# Side-chain swaps in an antibody Fv against a bacterial DsrE family protein

The target, a DsrE family protein: MNKKCLHILWVNDNPVTAENMVFMYATNSLLKGWWEEVHLILWGATVKLICEDVKLQGLLKKFHDAGGHVSACRKCAENLGVFEQIEKLEGVDEVFYIGEAFTKILKDDEKLITI

The starting Fv: VH: QVQLVQSGAEVKKPGASVKVSCKASGYTFNGRSINWMRQAPGQGLEWMGWIKPVNGITTYADKFQGRVTFTLDTSISTAYMELSRLRSDDTAVYYCARLKPLLLGNFLAYWGQGTLVTVSS VL: DVVMTQSPLSLPVTLGQPASISCRSSQSPVPNIFFNNIHWYLQKPGQSPQLLIYLISNRASGVPDRFSGSGSGTDFTLKISRVEAEDVGVYYCMQAFQEPFTFGQGTKLEIK

Structure prediction before any mutation:
Amino acid sequence: MNKKCLHILWVNDNPVTAENMVFMYATNSLLKGWWEEVHLILWGATVKLICEDVKLQGLLKKFHDAGGHVSACRKCAENLGVFEQIEKLEGVDEVFYIGEAFTKILKDDEKLITI
Amino acid sequence: QVQLVQSGAEVKKPGASVKVSCKASGYTFNGRSINWMRQAPGQGLEWMGWIKPVNGITTYADKFQGRVTFTLDTSISTAYMELSRLRSDDTAVYYCARLKPLLLGNFLAYWGQGTLVTVSS
Amino acid sequence: DVVMTQSPLSLPVTLGQPASISCRSSQSPVPNIFFNNIHWYLQKPGQSPQLLIYLISNRASGVPDRFSGSGSGTDFTLKISRVEAEDVGVYYCMQAFQEPFTFGQGTKLEIK
């Protein structure tokens, strides 16, 4: 178990929750050194939400500028018609078929929260 | 375009210190760690450690612990490596490199041009 | 520390012919989630190292498809399907699954 790294599976597309919990905790965790690494994983509706919401795009950039890592589900991006958009979105590091990597995170009991 | 530009070659006497700079451009400096490596003449690469610009946290390889210090000047997007109590076997080319994190790992994506440090009496 | 052992250390190759470089780690990275953090770098004469292959088998941007990586467990391989003159230099494998990060000794590829 890596106690230095927090993984946040972000599936809830409520923008109020995104601003007031997801990005608030994730970015502050890096700025204040509470976690050495924070990985934000966009899966499902949030893949489309982040392409459409300019305020959340700004929060994503702040998180990434603080050293956060951002991955997005490629299959979701393809199914929702936003693959070209999310692949070019500032602050997104990886867009790939994420199921195997996520399974390894679960099997290794990594620190994971789902929102 | 990501670039790391290092300071010029240095000649030092044993017992002195050297400070190598690494100026970053083409990305948000705070967002990714800077790693330091060295390569003695005719030899392979050796990892020295890293520093995270966002919070200044460092890790040093055990071999260099107590002699090396990584610092930053975020106002000019520059990282520094200082090696003290130099010995002749510290003669090497010193590299900075930017780490690119992945969900399940990391790799050294972009490298500076290298800085030759020569330690001789 | 994890020791990365490369073979061969010197690799003369005729232009247009294949080349293969092996790398072995002294410790198994499994069951670490970073198990595939084996990377390959090329240092061309007079240059700094440049990334060729990351996570065992992924080509870095701009790397020709004649380069491929493979491996599992403790054994990893870099292959060049047809060596070109621009491929001359020293090839390093690197592990990043455990600190301190460590490199192989290097394989010097030369034409002819």

Binder residues are marked HC (heavy chain) or LC (light chain) and numbered sequentially along each chain. Unmarked residues belong to the target. All structures and outcomes here were computed, so they are plausible but untested.

At the start, CDR-H1 lay against the end of a target helix around H64 and D65, while CDR-H2 touched E36 and A66. CDR-H3 placed HC L103 in a largely hydrophobic pocket formed by strand residues H39, I41 and F96 and helix residues I98 and I105. CDR-L1 met K104, D108 and E110. Each variant was compared with the working design, the best one so far.

## HC R32->F

Swapping HC R32 for phenylalanine gave a poorer predicted binder. This CDR-H1 arginine had formed a salt bridge with D93 and hydrogen bonds to H64 and the backbones of G67 and G68. The variant could not be placed reliably, but a phenyl ring can make none of those bonds, which probably explains the loss.

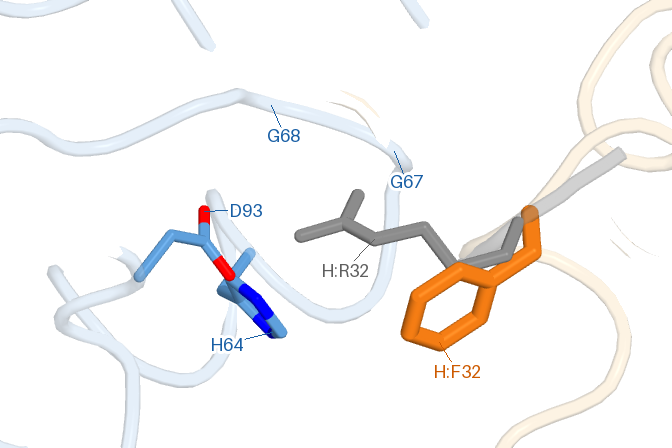
HC R32->F near H64, G67, G68 and D93, with the old side chain gray, the new one orange and target residues blue. Only one of the repeated predictions is pictured each time, with dashes for its possible hydrogen bonds; the text goes by what most predictions agree on, which may be fewer bonds.

## HC G31->L, HC R32->T and LC F35->W

With these three swaps, the modelled interaction got much weaker. HC G31 had shared a backbone hydrogen bond with D65, and LC F35 had rested on K104. The new pose was uncertain. Threonine, short and uncharged, is unlikely to replace the HC R32 network, though any of the swaps could have contributed.

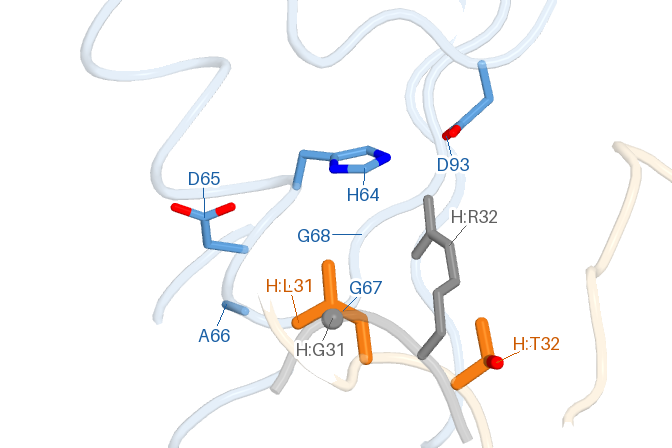
HC G31->L and HC R32->T beside target residues H64 to G68 and D93.

## HC L102->D

Aspartate at HC 102 was predicted to diminish binding sharply. The CDR-H3 leucine had lain against E94 on a target strand. No dependable pose emerged, but a carboxylate here would plausibly be repelled by E94 and neighbouring D93.

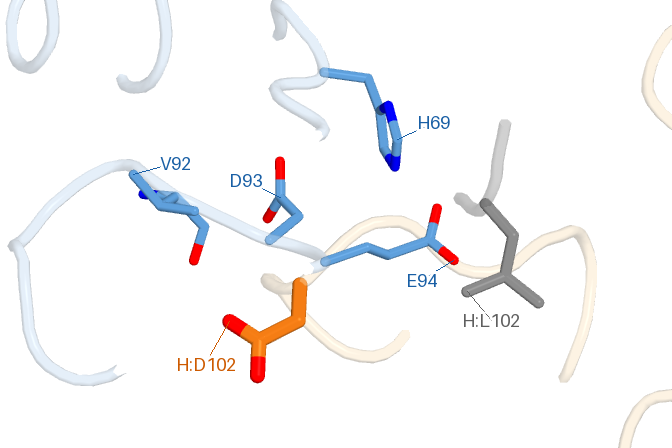
HC L102->D, laid onto the earlier design's pose, near target H69, D93 and E94.

## LC I33->V

Shortening LC I33 to valine left predicted binding about the same. This CDR-L1 position kept its backbone hydrogen bond to D108 and its contact with E110, while trading packing against D108 for I105. Either branched hydrophobic residue seemed adequate, and isoleucine stayed.

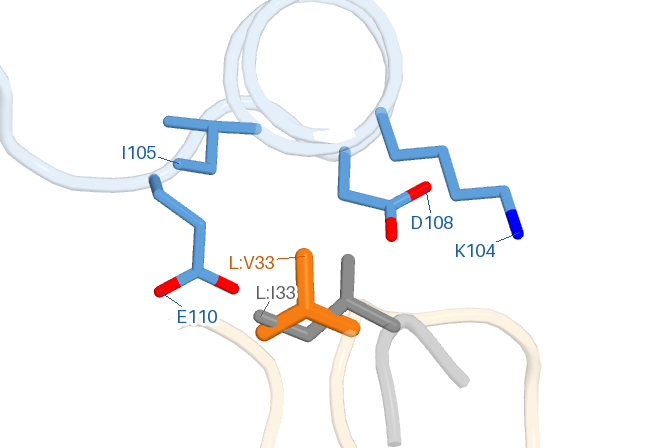
LC I33->V among target K104, I105, D108 and E110.

## HC T28->Y, HC L104->F and LC F34->L

This variant was a poorer predicted binder. HC T28 had hydrogen-bonded to D65, HC L104 had touched A101, and LC F34 had only grazed N2. Losing the threonine's bond may have mattered, but three simultaneous swaps and an unresolved pose left the cause open.

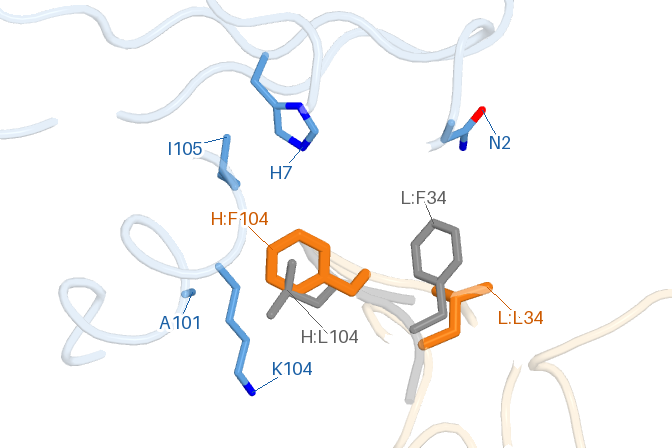
HC L104->F and LC F34->L with target N2, H7, A101, K104 and I105.

## HC T28->R

The modelled interaction got weaker with arginine at HC 28. A positive charge might seem suited to D65, but threonine had already both packed against that residue and hydrogen-bonded to it. Although the arginine's position was uncertain, this result and the tyrosine variant were consistent with a preference for a short polar side chain.

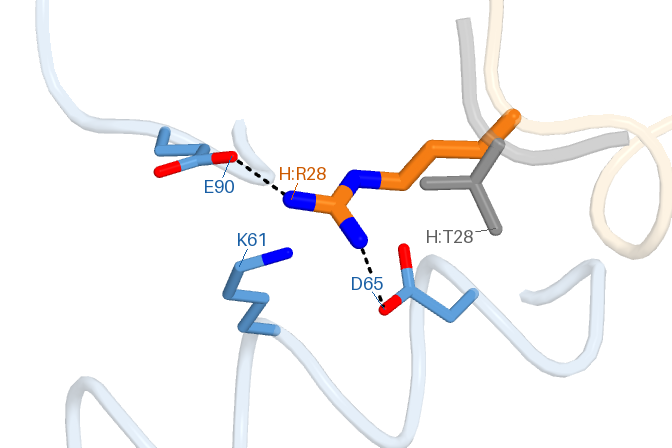
HC T28->R near target K61, D65 and E90.

## HC P101->L

Leucine at HC 101 was predicted to boost binding greatly. Proline had contacted only H69, whereas leucine reached both H69 and H39. The longer nonpolar side chain probably covered these strand histidines more fully, and removing proline may also have relaxed CDR-H3. This variant replaced the start as the working design.

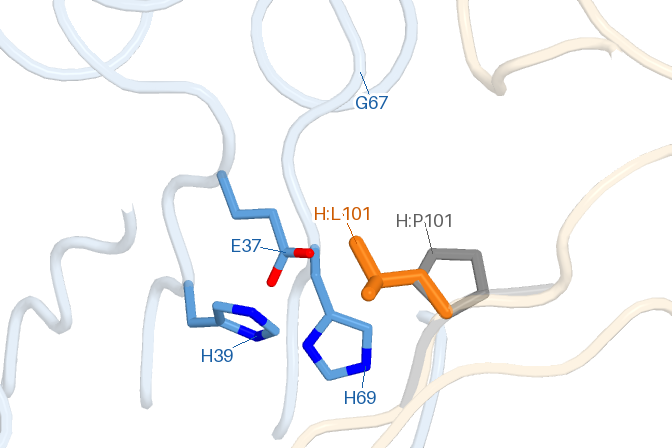
HC P101->L beside target E37, H39, G67 and H69.

## HC L104->Y, HC N106->Y and LC F35->N

Together, these swaps made a much poorer predicted binder. HC Y104 kept the A101 contact, hydrogen-bonded to that residue's backbone and reached K104. HC Y106 settled against E37, which asparagine had only brushed, and HC K52 gained a salt bridge to E37. LC N35, however, gave up most of the phenylalanine's contact with K104. Since contacts were mostly gained, they did not explain so large a drop.

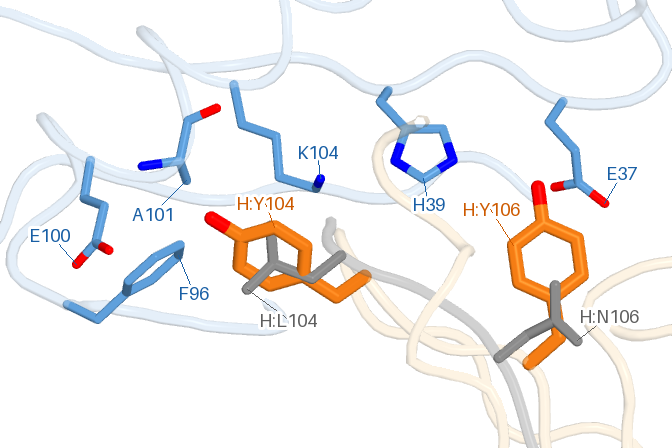
HC L104->Y and HC N106->Y near target E37, H39, A101 and K104.

## HC N30->T

With threonine at HC 30, the modelled interaction got stronger. Asparagine had merely skimmed D65, A66 and G67. Threonine hydrogen-bonded to the D65 backbone, probably securing CDR-H1 at the helix end. Elsewhere, HC W50 came against E36 and HC L104 against K104. The swap was carried forward.

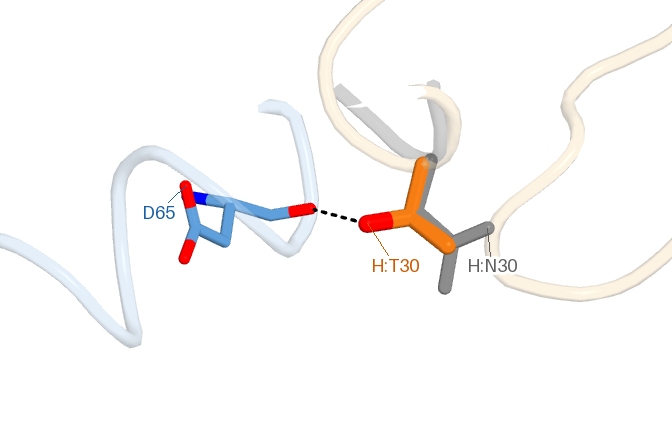
HC N30->T next to target D65.

## HC N55->M

Methionine at HC 55, in CDR-H2, was predicted to diminish binding. It lay against L31 and K32 but lost the asparagine's hydrogen bond to the L30 backbone. Added packing, here and elsewhere, apparently did not repay the loss of that polar partner.

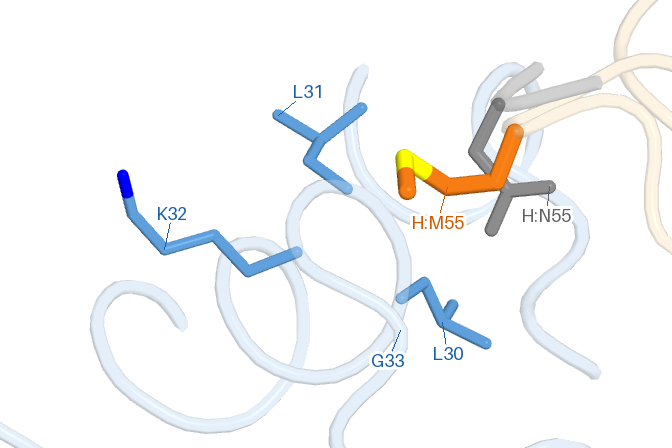
HC N55->M alongside target L30, L31, K32 and G33.

## HC L103->F

Enlarging HC L103 to phenylalanine yielded a poorer predicted binder. Backbone hydrogen bonds to H69 and E94 survived, and the ring added packing with H7, H69 and A101. However, it lost H39, and HC L104 lost K104. The pocket may fit a branched leucine more comfortably than a broad, rigid ring.

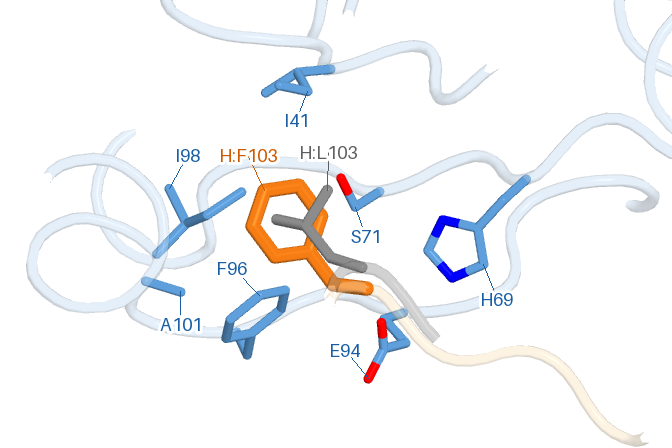
HC L103->F among target I41, H69, F96, I98 and A101.

## HC G31->S

Serine at HC 31 made a better predicted binder. It preserved glycine's backbone hydrogen bond with D65 and added packing against H64 and D65. A small side chain seemed to fill spare room beside the helix, whereas the bulkier leucine had been tried only alongside other swaps. Serine joined the working design.

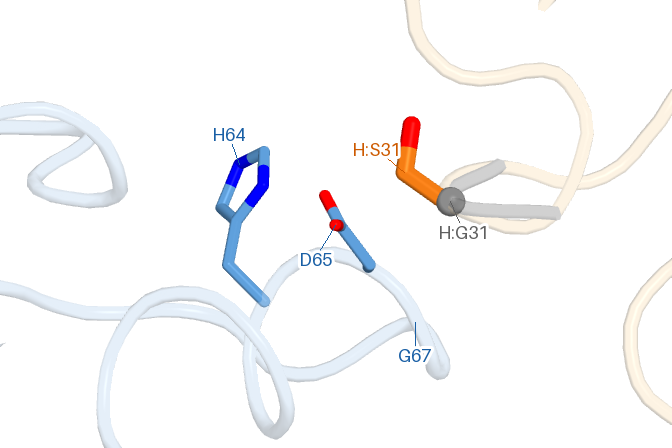
HC G31->S beside target H64, D65 and G67.

## HC N106->R, LC P31->K and LC F35->S

This combination was predicted to boost binding. LC P31 had scarcely reached D108, while lysine formed a salt bridge with E110, and neighbouring LC N32 gained a hydrogen bond to D108 and contact with K104. HC R106 found no steady partner, LC S35 only grazed K104, and HC L104 lost its K104 contact. Charge pairing with the acidic loop was a plausible cause, but no swap was isolated. All three were kept.

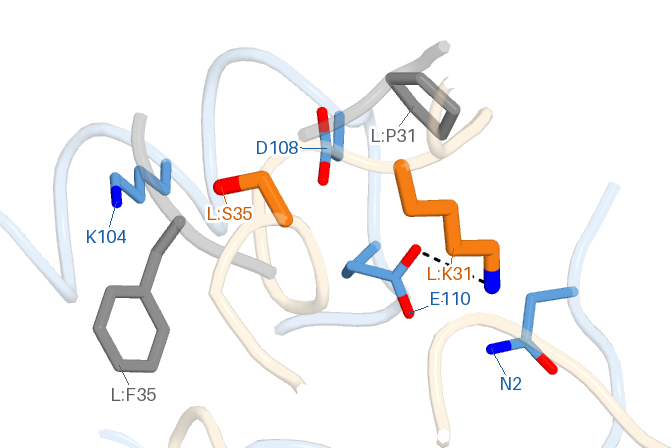
LC P31->K and LC F35->S near target N2, K104, D108 and E110, with the old binder laid onto the new pose.

## HC L103->Q

The modelled interaction got weaker when glutamine replaced HC L103. Its amide hydrogen-bonded to H7, H39 and S71, but the I98 contact disappeared. HC L101 also lost H39, and LC K31 switched its salt bridge from E110 to D109. The new bonds probably failed to offset the cost of stripping water from an amide in a largely nonpolar pocket.

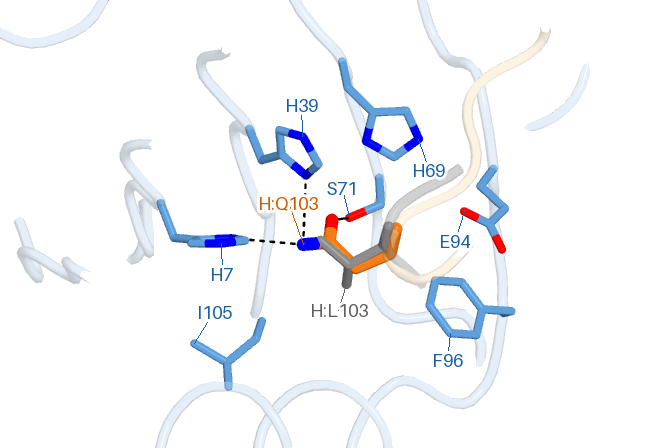
HC L103->Q among target H7, H39, H69, S71, F96 and I105.

## The final design

The best design was a far better predicted binder than the start. It carried HC N30->T, HC G31->S, HC P101->L, HC N106->R, LC P31->K and LC F35->S.

Its sequence: VH: QVQLVQSGAEVKKPGASVKVSCKASGYTFTSRSINWMRQAPGQGLEWMGWIKPVNGITTYADKFQGRVTFTLDTSISTAYMELSRLRSDDTAVYYCARLKLLLLGRFLAYWGQGTLVTVSS VL: DVVMTQSPLSLPVTLGQPASISCRSSQSPVKNIFSNNIHWYLQKPGQSPQLLIYLISNRASGVPDRFSGSGSGTDFTLKISRVEAEDVGVYYCMQAFQEPFTFGQGTKLEIK

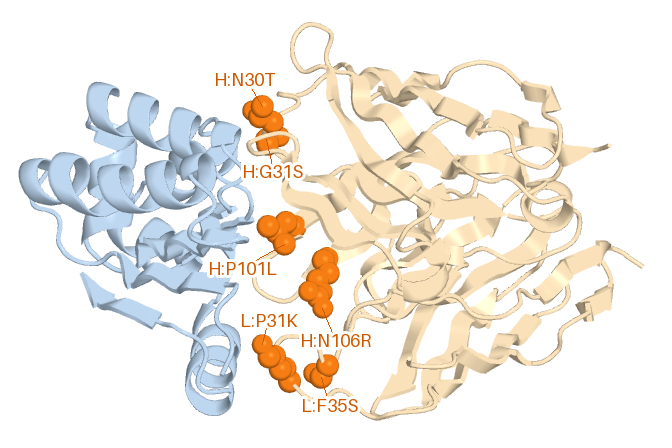
The final complex, with the target pale blue, the binder pale orange and side chains that differ from the start as orange spheres.

## What this target wants

The predictions favored an aliphatic CDR-H3 core, with leucine at HC 101 over H39 and H69, at HC 102 against E94, and at HC 103 in the pocket. Around D65 they favored small hydroxyl-bearing residues at HC 28, 30 and 31, with HC R32 tying the helix end to D93. HC N55 supplied a polar partner for the L30 backbone. In CDR-L1, isoleucine or valine served at LC 33, and lysine at LC 31 may suit E110, though it was tested only in combination.

The predictions argued against an acid at HC 102, an aromatic ring or amide at HC 103, and trading the hydrogen-bonding side chains at HC 28, 32 or 55 for bulky or greasy ones. Extra contacts alone did not ensure stronger predicted binding.